# Reading a minibinder's interface with ferredoxin, mutation by mutation

The target is a bacterial ferredoxin: MSKVTTTESKSEAVRKDGHTITVDLDKCISAGPCSIAAPLTFLLRDSDGKAIISDPDGDTLDAVMEAARSCPVLAIIIKDKTGKQLFP

The starting minibinder is: GVLSAIERGNYARVTFSPYHALEAEVEEIKDGARVDAYLVRLRRGSHVGELAIPFKSKKRARRFLKNLVRSNVSLAFIERFFRLYGVRLNYNQ

Predicted complex (target, then binder):
């Protein structure tokens, strides 16, 4: 059971495998490729098109890492279960 | 980039060149009268590859089609996605 916390400044969740996904909503420019690479994890919300986390366990970690790499402004931060930042 | 793109109901097509296009179609997967999933099937034109993404609602499946067109992703991005996502589908079944 993975909970998603979305505020004005971020959307964040811990995956079942222990990785943390954080979307920096202040950086996000609503570009969209993260929602194609990890389409079950990231959802572009109706209000402003910014990416929020829908199901943090919906896609493989590899797909989530590709989604993070695809962001042109590097708004998606990935940490492992020890807290080490894997991306950027 | 993208030469043309259409999105219409349960269907989308993104054309990258005369030889490379991506088609996406929403399909309802039913068990009797119950809808089990709304599957987005992705096909690369005359080149090999088909993927299926199981969404829990029609709205989300259709939103994926809209986002596919809107995001203006490159052919290289799509080819990388097909490699990574296709391999992982076998482990998630």
């Amino acid at each position: 059971m993975s909970k998603v916390t979305t505020t004005e400044s971020k959307s964040e969740a811990v995956r079942k495998d222990g990785h943390t996904i954080t979307v920096d909503l202040d950086k996000c420019i609503s570009a969209g490729p993260c929602s194609i690479a990890a389409p079950l994890t990231f959802l572009l919300r109706d209000s402003d098109g910014k990416a929020i986390i829908s199901d943090p366990d919906g896609d493989t970690l590899d797909a989530v890492m590709e989604a993070a790499r695809s962001c042109p402004v590097l708004a998606i931060i990935i940490k492992d279960k020890t807290g080490k930042q894997l991306f950027p | 980039g993208v030469l043309s793109a259409i999105e219409r109901g349960n269907y989308a097509r993104v054309t990258f060149s005369p030889y490379h296009a991506l088609e996406a179609e929403v399909e309802e997967i039913k068990d009797g009268a119950r809808v089990d999933a709304y599957l987005v099937r992705l096909r690369r034109g005359s080149h090999v590859g088909e993927l299926a993404i199981p969404f829990k609602s029609k709205k989300r499946a259709r939103r994926f089609l809209k986002n596919l067109v809107r995001s203006n992703v490159s052919l290289a991005f799509i080819e990388r996605f097909f490699r990574l996502y296709g391999v992982r589908l076998n482990y998630n079944q």

All structures and binding outcomes here are computed predictions; none has been measured.

## p.Arg63Gln + p.Asn67Phe

On the binder's first helix, Arg63 rests against target Leu43 and forms a salt bridge with Asp46, while Asn67 meets target Leu44. With both mutations, would the binder hold on more firmly?

No, far less firmly, by prediction, so the starting design remains our template. The variant cannot be placed reliably on the target. A bulky ring may not fit where Asn67 sits, but this pair cannot separate the two effects.

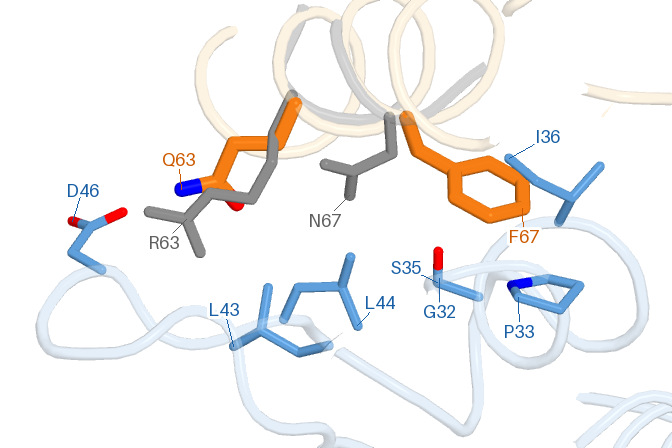
Binder mutations p.Arg63Gln + p.Asn67Phe are laid onto the earlier pose near target Leu43, Leu44 and Asp46, with old side chains gray, new ones orange and target residues blue. These views use one predicted model apiece and draw its polar contacts as dashes; the text follows the consensus of the predictions, so the two can differ.

## p.Ala21Ser + p.Ser71Ala + p.Tyr85Arg

Binder Ala21, in a strand, has no lasting target contact. Ser71, on the first helix, hydrogen-bonds to the backbone of target Gly32, and Tyr85, on the second, grazes target Ala37, Pro39, Leu40 and Asp59. If built, would this variant beat the template?

Most likely, yes: it is predicted to bind better and becomes the template. Ser21 makes no steady contact, and Ala71 touches Gly32 without the hydrogen bond. Arg85 bonds to the Ala37 backbone and forms a salt bridge with Asp59. Pairing opposite charges is a plausible source of the gain, though no mutation is isolated.

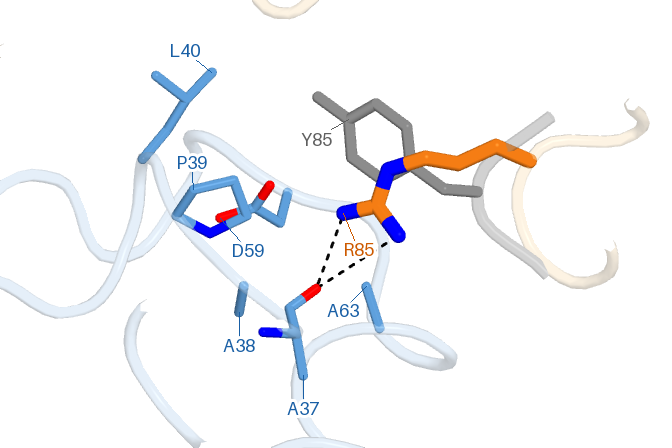
Binder mutation p.Tyr85Arg is shown with target Ala37, Pro39, Leu40 and Asp59.

## p.Pro54Ile + p.Arg60Met + p.Phe81Tyr

The binder's strand residue Pro54 skims target Leu40. Its helical Arg60 touches target Leu43 and hydrogen-bonds to Ser54, while its Phe81 covers target Ile36 and Ala37. Would these mutations hurt binding?

Yes, they are predicted to hurt badly, and the template stays. Tyr81 adds a hydrogen bond to the Ile36 backbone, and binder Asn72 gains a backbone bond with target Ala31. However, Ile54 has no steady contact, Met60 only brushes Leu40, and binder Ile53 loses Leu40. The losses seem to outweigh the new bonds.

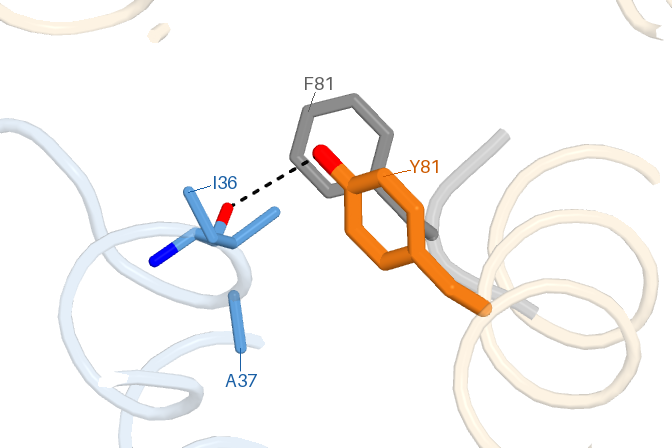
Binder mutation p.Phe81Tyr is shown with target Ile36 and Ala37.

## p.Phe77Trp

Phe77, on the binder's second helix, lies against target Pro33, Ile36, Ala37 and Ser70. How does a tryptophan variant compare with the template in affinity?

Its predicted affinity falls far short, and we keep the template. No dependable binding arrangement emerges. Tryptophan is also aromatic, but its double ring is probably too large for this mostly nonpolar site.

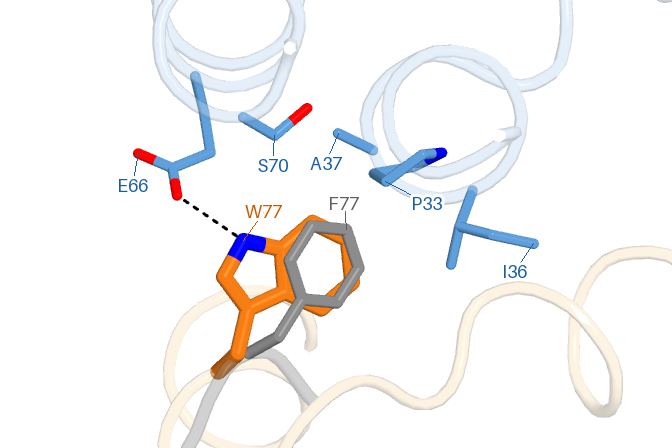
Binder mutation p.Phe77Trp is shown with target Pro33, Ile36, Ala37 and Ser70.

## p.Ile53Val

From a binder strand, Ile53 presses against the target's loop residues Pro39 and Leu40. Does the binder attach better with valine there?

No, it is modelled to attach much less well, so Ile53 stays. Val53 just grazes Pro39 and misses Leu40. Valine is only one carbon smaller, but that reach appears necessary for close hydrophobic contact.

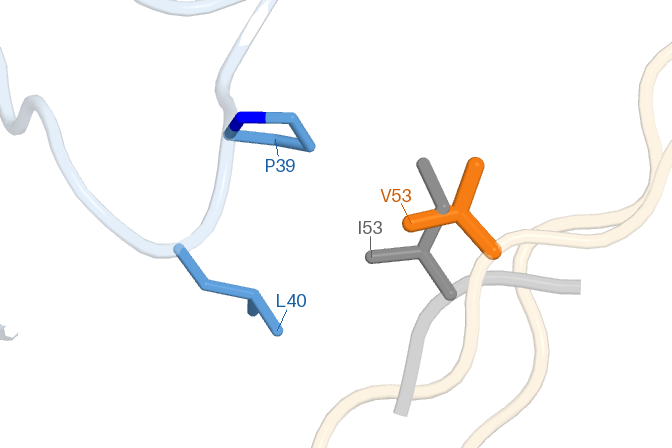
Binder mutation p.Ile53Val is shown with target Pro39 and Leu40.

## p.Lys56Trp + p.Phe77Ile

Lys56, in a binder loop, has no regular partner on the target, whereas Phe77 occupies the site around target Pro33 and Ile36. Would the binder grip more firmly with both replaced?

No, the predicted grip is far weaker, and the template stands. The bound position becomes uncertain. Branched isoleucine may be a poor substitute for a flat ring, although Trp56 could contribute too.

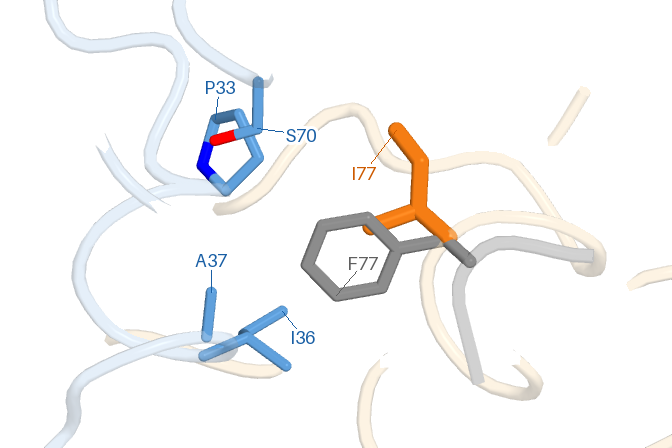
Binder mutation p.Phe77Ile is shown with target Pro33, Ile36, Ala37 and Ser70.

## p.Arg63Gln

In the current template, binder Arg63 forms a salt bridge with target Asp46. Would a variant with this mutation alone beat the template?

Probably not; they are predicted to be about even, and Arg63 is retained. Gln63 makes only glancing contact with Asp46, so the bridge seems dispensable, perhaps because water competes for these charges. That casts suspicion on p.Asn67Phe in the first variant, though the template has changed since.

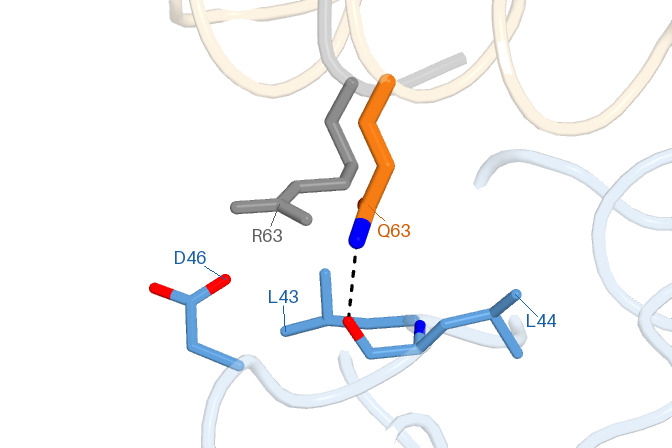
Binder mutation p.Arg63Gln is shown with target Leu43, Leu44 and Asp46.

## p.Phe77Gln + p.Phe81Met + p.Leu84Tyr

Along the binder's second helix, Phe77 meets target Pro33, Ile36, Ala37 and Ser70, Phe81 shares Ile36 and Ala37, and Leu84 leans on target Glu66. Would replacing all three harm binding?

Yes, severely, according to the prediction, so none is kept. The variant finds no convincing placement. Polar glutamine on a largely nonpolar surface is one likely cause, but the blame cannot be divided here.

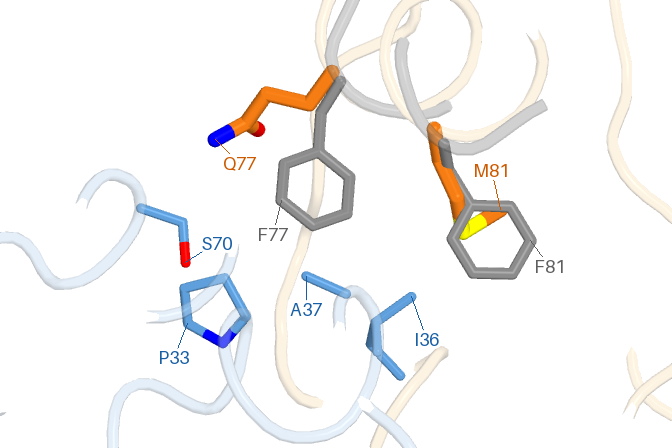
Binder mutations p.Phe77Gln + p.Phe81Met are laid onto the earlier pose beside target Pro33, Ile36, Ala37 and Ser70.

## p.Ile53Ala + p.Phe55Leu + p.Phe64Leu

The binder's strand residues Ile53 and Phe55 both cover target Pro39 and Leu40, and its helical Phe64 touches target Ile36 and Pro39. Where does this variant's affinity stand against the template's?

It is computed to fall far below, and the template is unchanged. No reliable complex is obtained. All three side chains shrink, which probably leaves the hydrophobic cluster around Pro39 underfilled.

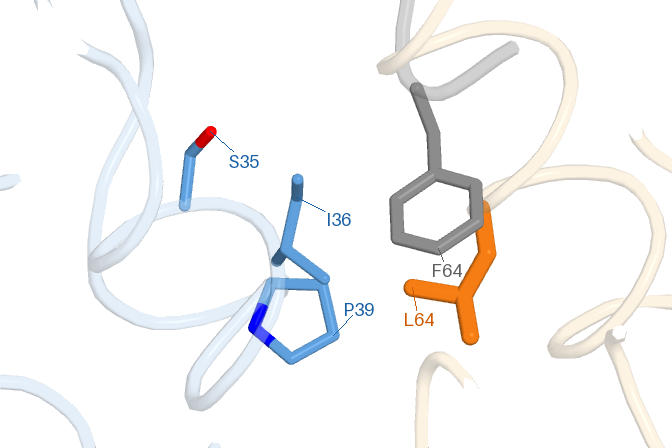
Binder mutation p.Phe64Leu is shown with target Ser35, Ile36 and Pro39.

## p.Phe77Leu

Binder Phe77 spans target Pro33, Ile36, Ala37 and Ser70. Does the binder attach better with leucine in its place?

No, it is predicted to attach less well, so Phe77 stays. Leu77 keeps Pro33 and Ile36 but loses Ala37 and Ser70. Binder Val73 picks up target Ile36, and binder Phe81 picks up Pro39, apparently without compensating. Being hydrophobic seems insufficient here without the ring's breadth.

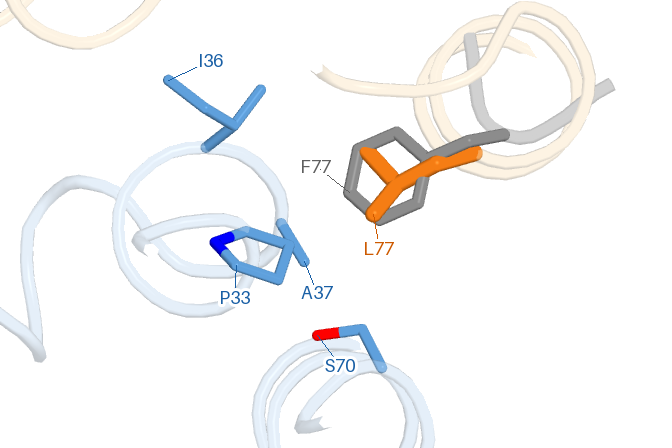
Binder mutation p.Phe77Leu is shown with target Pro33, Ile36, Ala37 and Ser70.

## p.Leu84Tyr

Leu84, on the binder's second helix, rests against the target's helical Glu66. With tyrosine there, would the binder hold on more firmly?

No, the modelled hold is much weaker, and we keep Leu84. Tyr84 still touches Glu66, but the binder shifts and its Ile53 loses target Leu40. The larger ring may be accommodated only at the expense of contacts elsewhere.

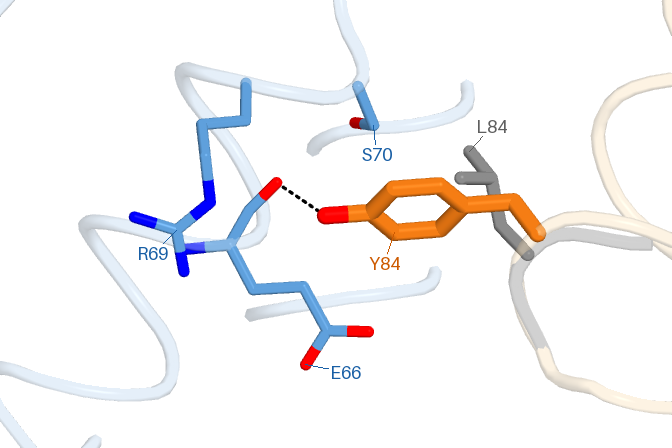
Binder mutation p.Leu84Tyr is shown with target Glu66, Arg69 and Ser70, the old binder laid onto the new pose.

## p.Lys59Tyr + p.Leu68Ile + p.Arg80Tyr

On the binder's first helix, Lys59 brushes target Asp46 and Leu68 meets target Ile36. On its second, Arg80 forms a salt bridge with target Glu66. Would this variant outdo the template?

Probably not; it is predicted to fall far short and is dropped. Its position on the target is unresolved. Losing positive charges near acidic residues could matter, as could altered branching beside Ile36.

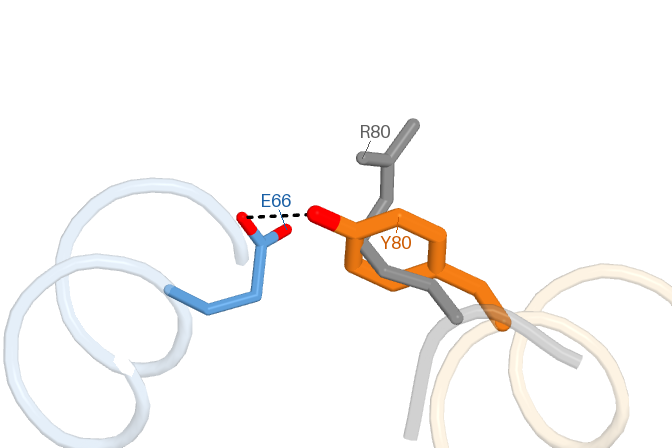
Binder mutation p.Arg80Tyr is shown with target Glu66.

## p.Arg60Leu + p.Leu68Phe + p.Arg85Gln

Binder Arg60 engages target Leu43 and Ser54, binder Leu68 touches target Ile36, and binder Arg85 bonds to the target's Ala37 backbone and Asp59. Would these mutations weaken binding?

Yes, a large loss is predicted, and the template remains. No trustworthy arrangement is found. Leucine cannot replace arginine's hydrogen bond, glutamine cannot form a salt bridge, and phenylalanine may crowd Ile36; any of these could be responsible.

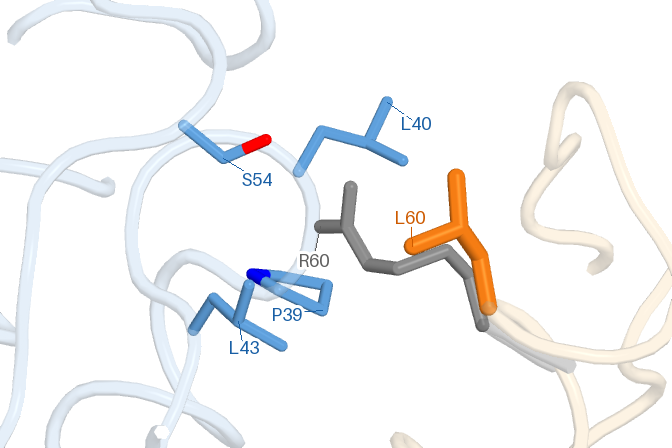
Binder mutation p.Arg60Leu is laid onto the earlier pose with target Pro39, Leu40, Leu43 and Ser54.

## p.Phe81Val

Phe81, a helical turn from Phe77 on the binder, covers target Ile36 and Ala37. How does a valine variant compare with the template in affinity?

It outperforms the template in the prediction and takes its place. Val81 touches only Ala37, and binder Arg85 loses its hydrogen bond to the Ala37 backbone, so the contacts do not explain the gain. Perhaps a compact side chain lets the helix settle more comfortably.

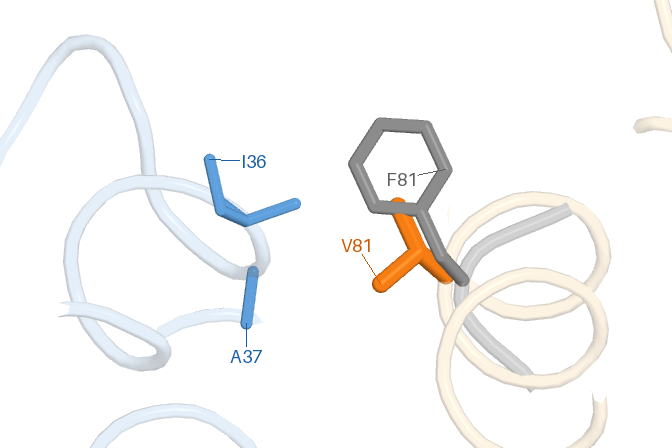
Binder mutation p.Phe81Val is shown with target Ile36 and Ala37.

## p.Ile53Leu + p.Ala71Ser + p.Phe77Gln

Binder Ile53 lies against target Pro39 and Leu40, binder Ala71 against Gly32, and binder Phe77 against Pro33, Ile36, Ala37 and Ser70. Does the binder attach better after these mutations?

No, far less well, by prediction, so the Val81 template stays. Ser71 regains the hydrogen bond to the Gly32 backbone, and binder Val73 reaches target Ile36. But Leu53 loses Leu40, and Gln77 merely skims Pro33 and Ser70. The lost hydrophobic contact probably dominates.

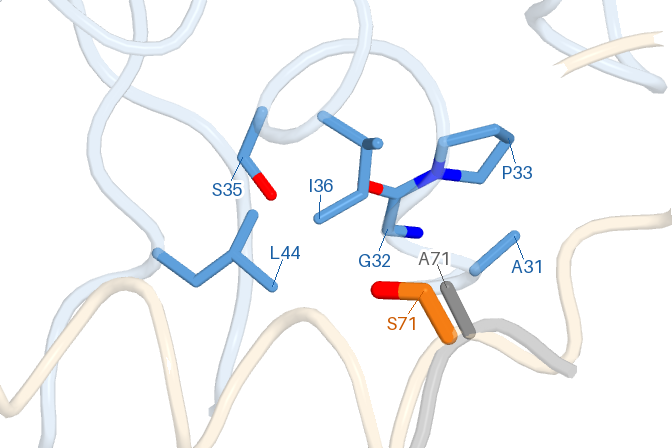
Binder mutation p.Ala71Ser is shown with target Ala31, Gly32, Pro33 and Ile36.

## p.Thr15Ile + p.Ala71Ser

Thr15, in a binder strand, has no consistent target contact, and binder Ala71 touches target Gly32. With this pair, would the binder hold on more firmly?

Yes, it is predicted to hold more firmly, and it becomes the template. Ser71 hydrogen-bonds to the Gly32 backbone and touches both Gly32 and Pro33, while Ile15 makes no lasting contact. A small hydroxyl suits an accessible backbone, making serine the likelier contributor, though Ile15 might help through the fold.

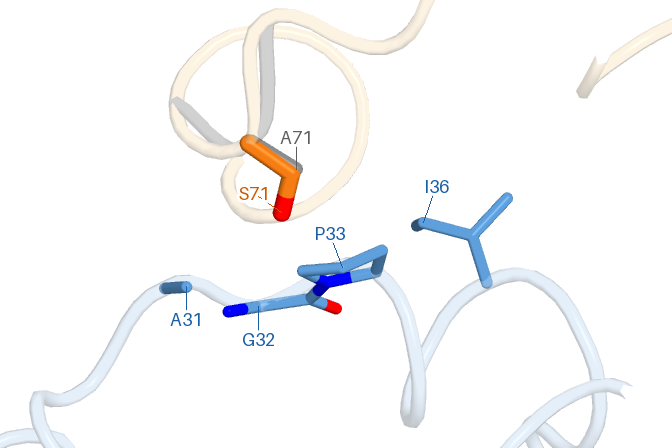
Binder mutation p.Ala71Ser is shown with target Ala31, Gly32, Pro33 and Ile36.

## What this ferredoxin wants from a binder

The best design carries p.Thr15Ile + p.Ala21Ser + p.Phe81Val + p.Tyr85Arg, with Ser71 restored. It has a confidently modelled interface and is predicted to bind far better than the start.

Its sequence is: GVLSAIERGNYARVIFSPYHSLEAEVEEIKDGARVDAYLVRLRRGSHVGELAIPFKSKKRARRFLKNLVRSNVSLAFIERVFRLRGVRLNYNQ

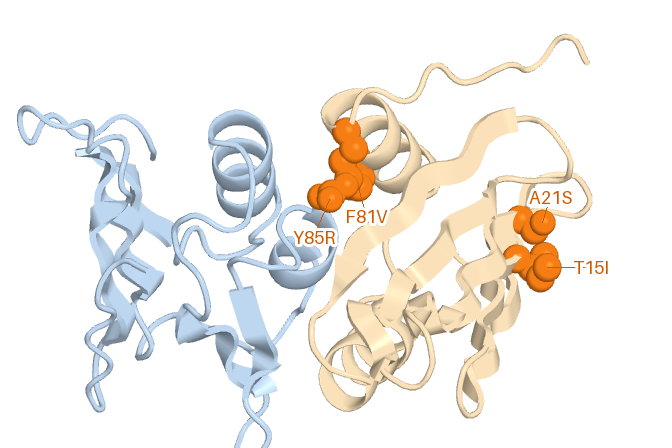
The final complex shows the target in pale blue and the binder in pale orange, with side chains that differ from the start as orange spheres.

The predictions favor closely fitted hydrophobic cover over target Pro33, Ile36, Ala37, Pro39 and Leu40. On the binder, that means phenylalanine at 77, isoleucine at 53 and compact valine at 81. Phe55, Phe64 and Leu68 complete the cover, though they are changed only in combinations.

Around this core, the favored binder offers Ser71 to the target's Gly32 backbone, Arg60 to Ser54, Arg80 to Glu66 and Arg85 to Asp59, although none is tested alone. Binder Arg63's bridge to target Asp46 appears optional.

The predictions argue against larger, smaller or polar replacements for binder Phe77, against shortening Ile53, and against tyrosine at 84 or, less certainly, phenylalanine at 67. Variants that gain hydrogen bonds while giving up hydrophobic fit are also predicted to fare poorly.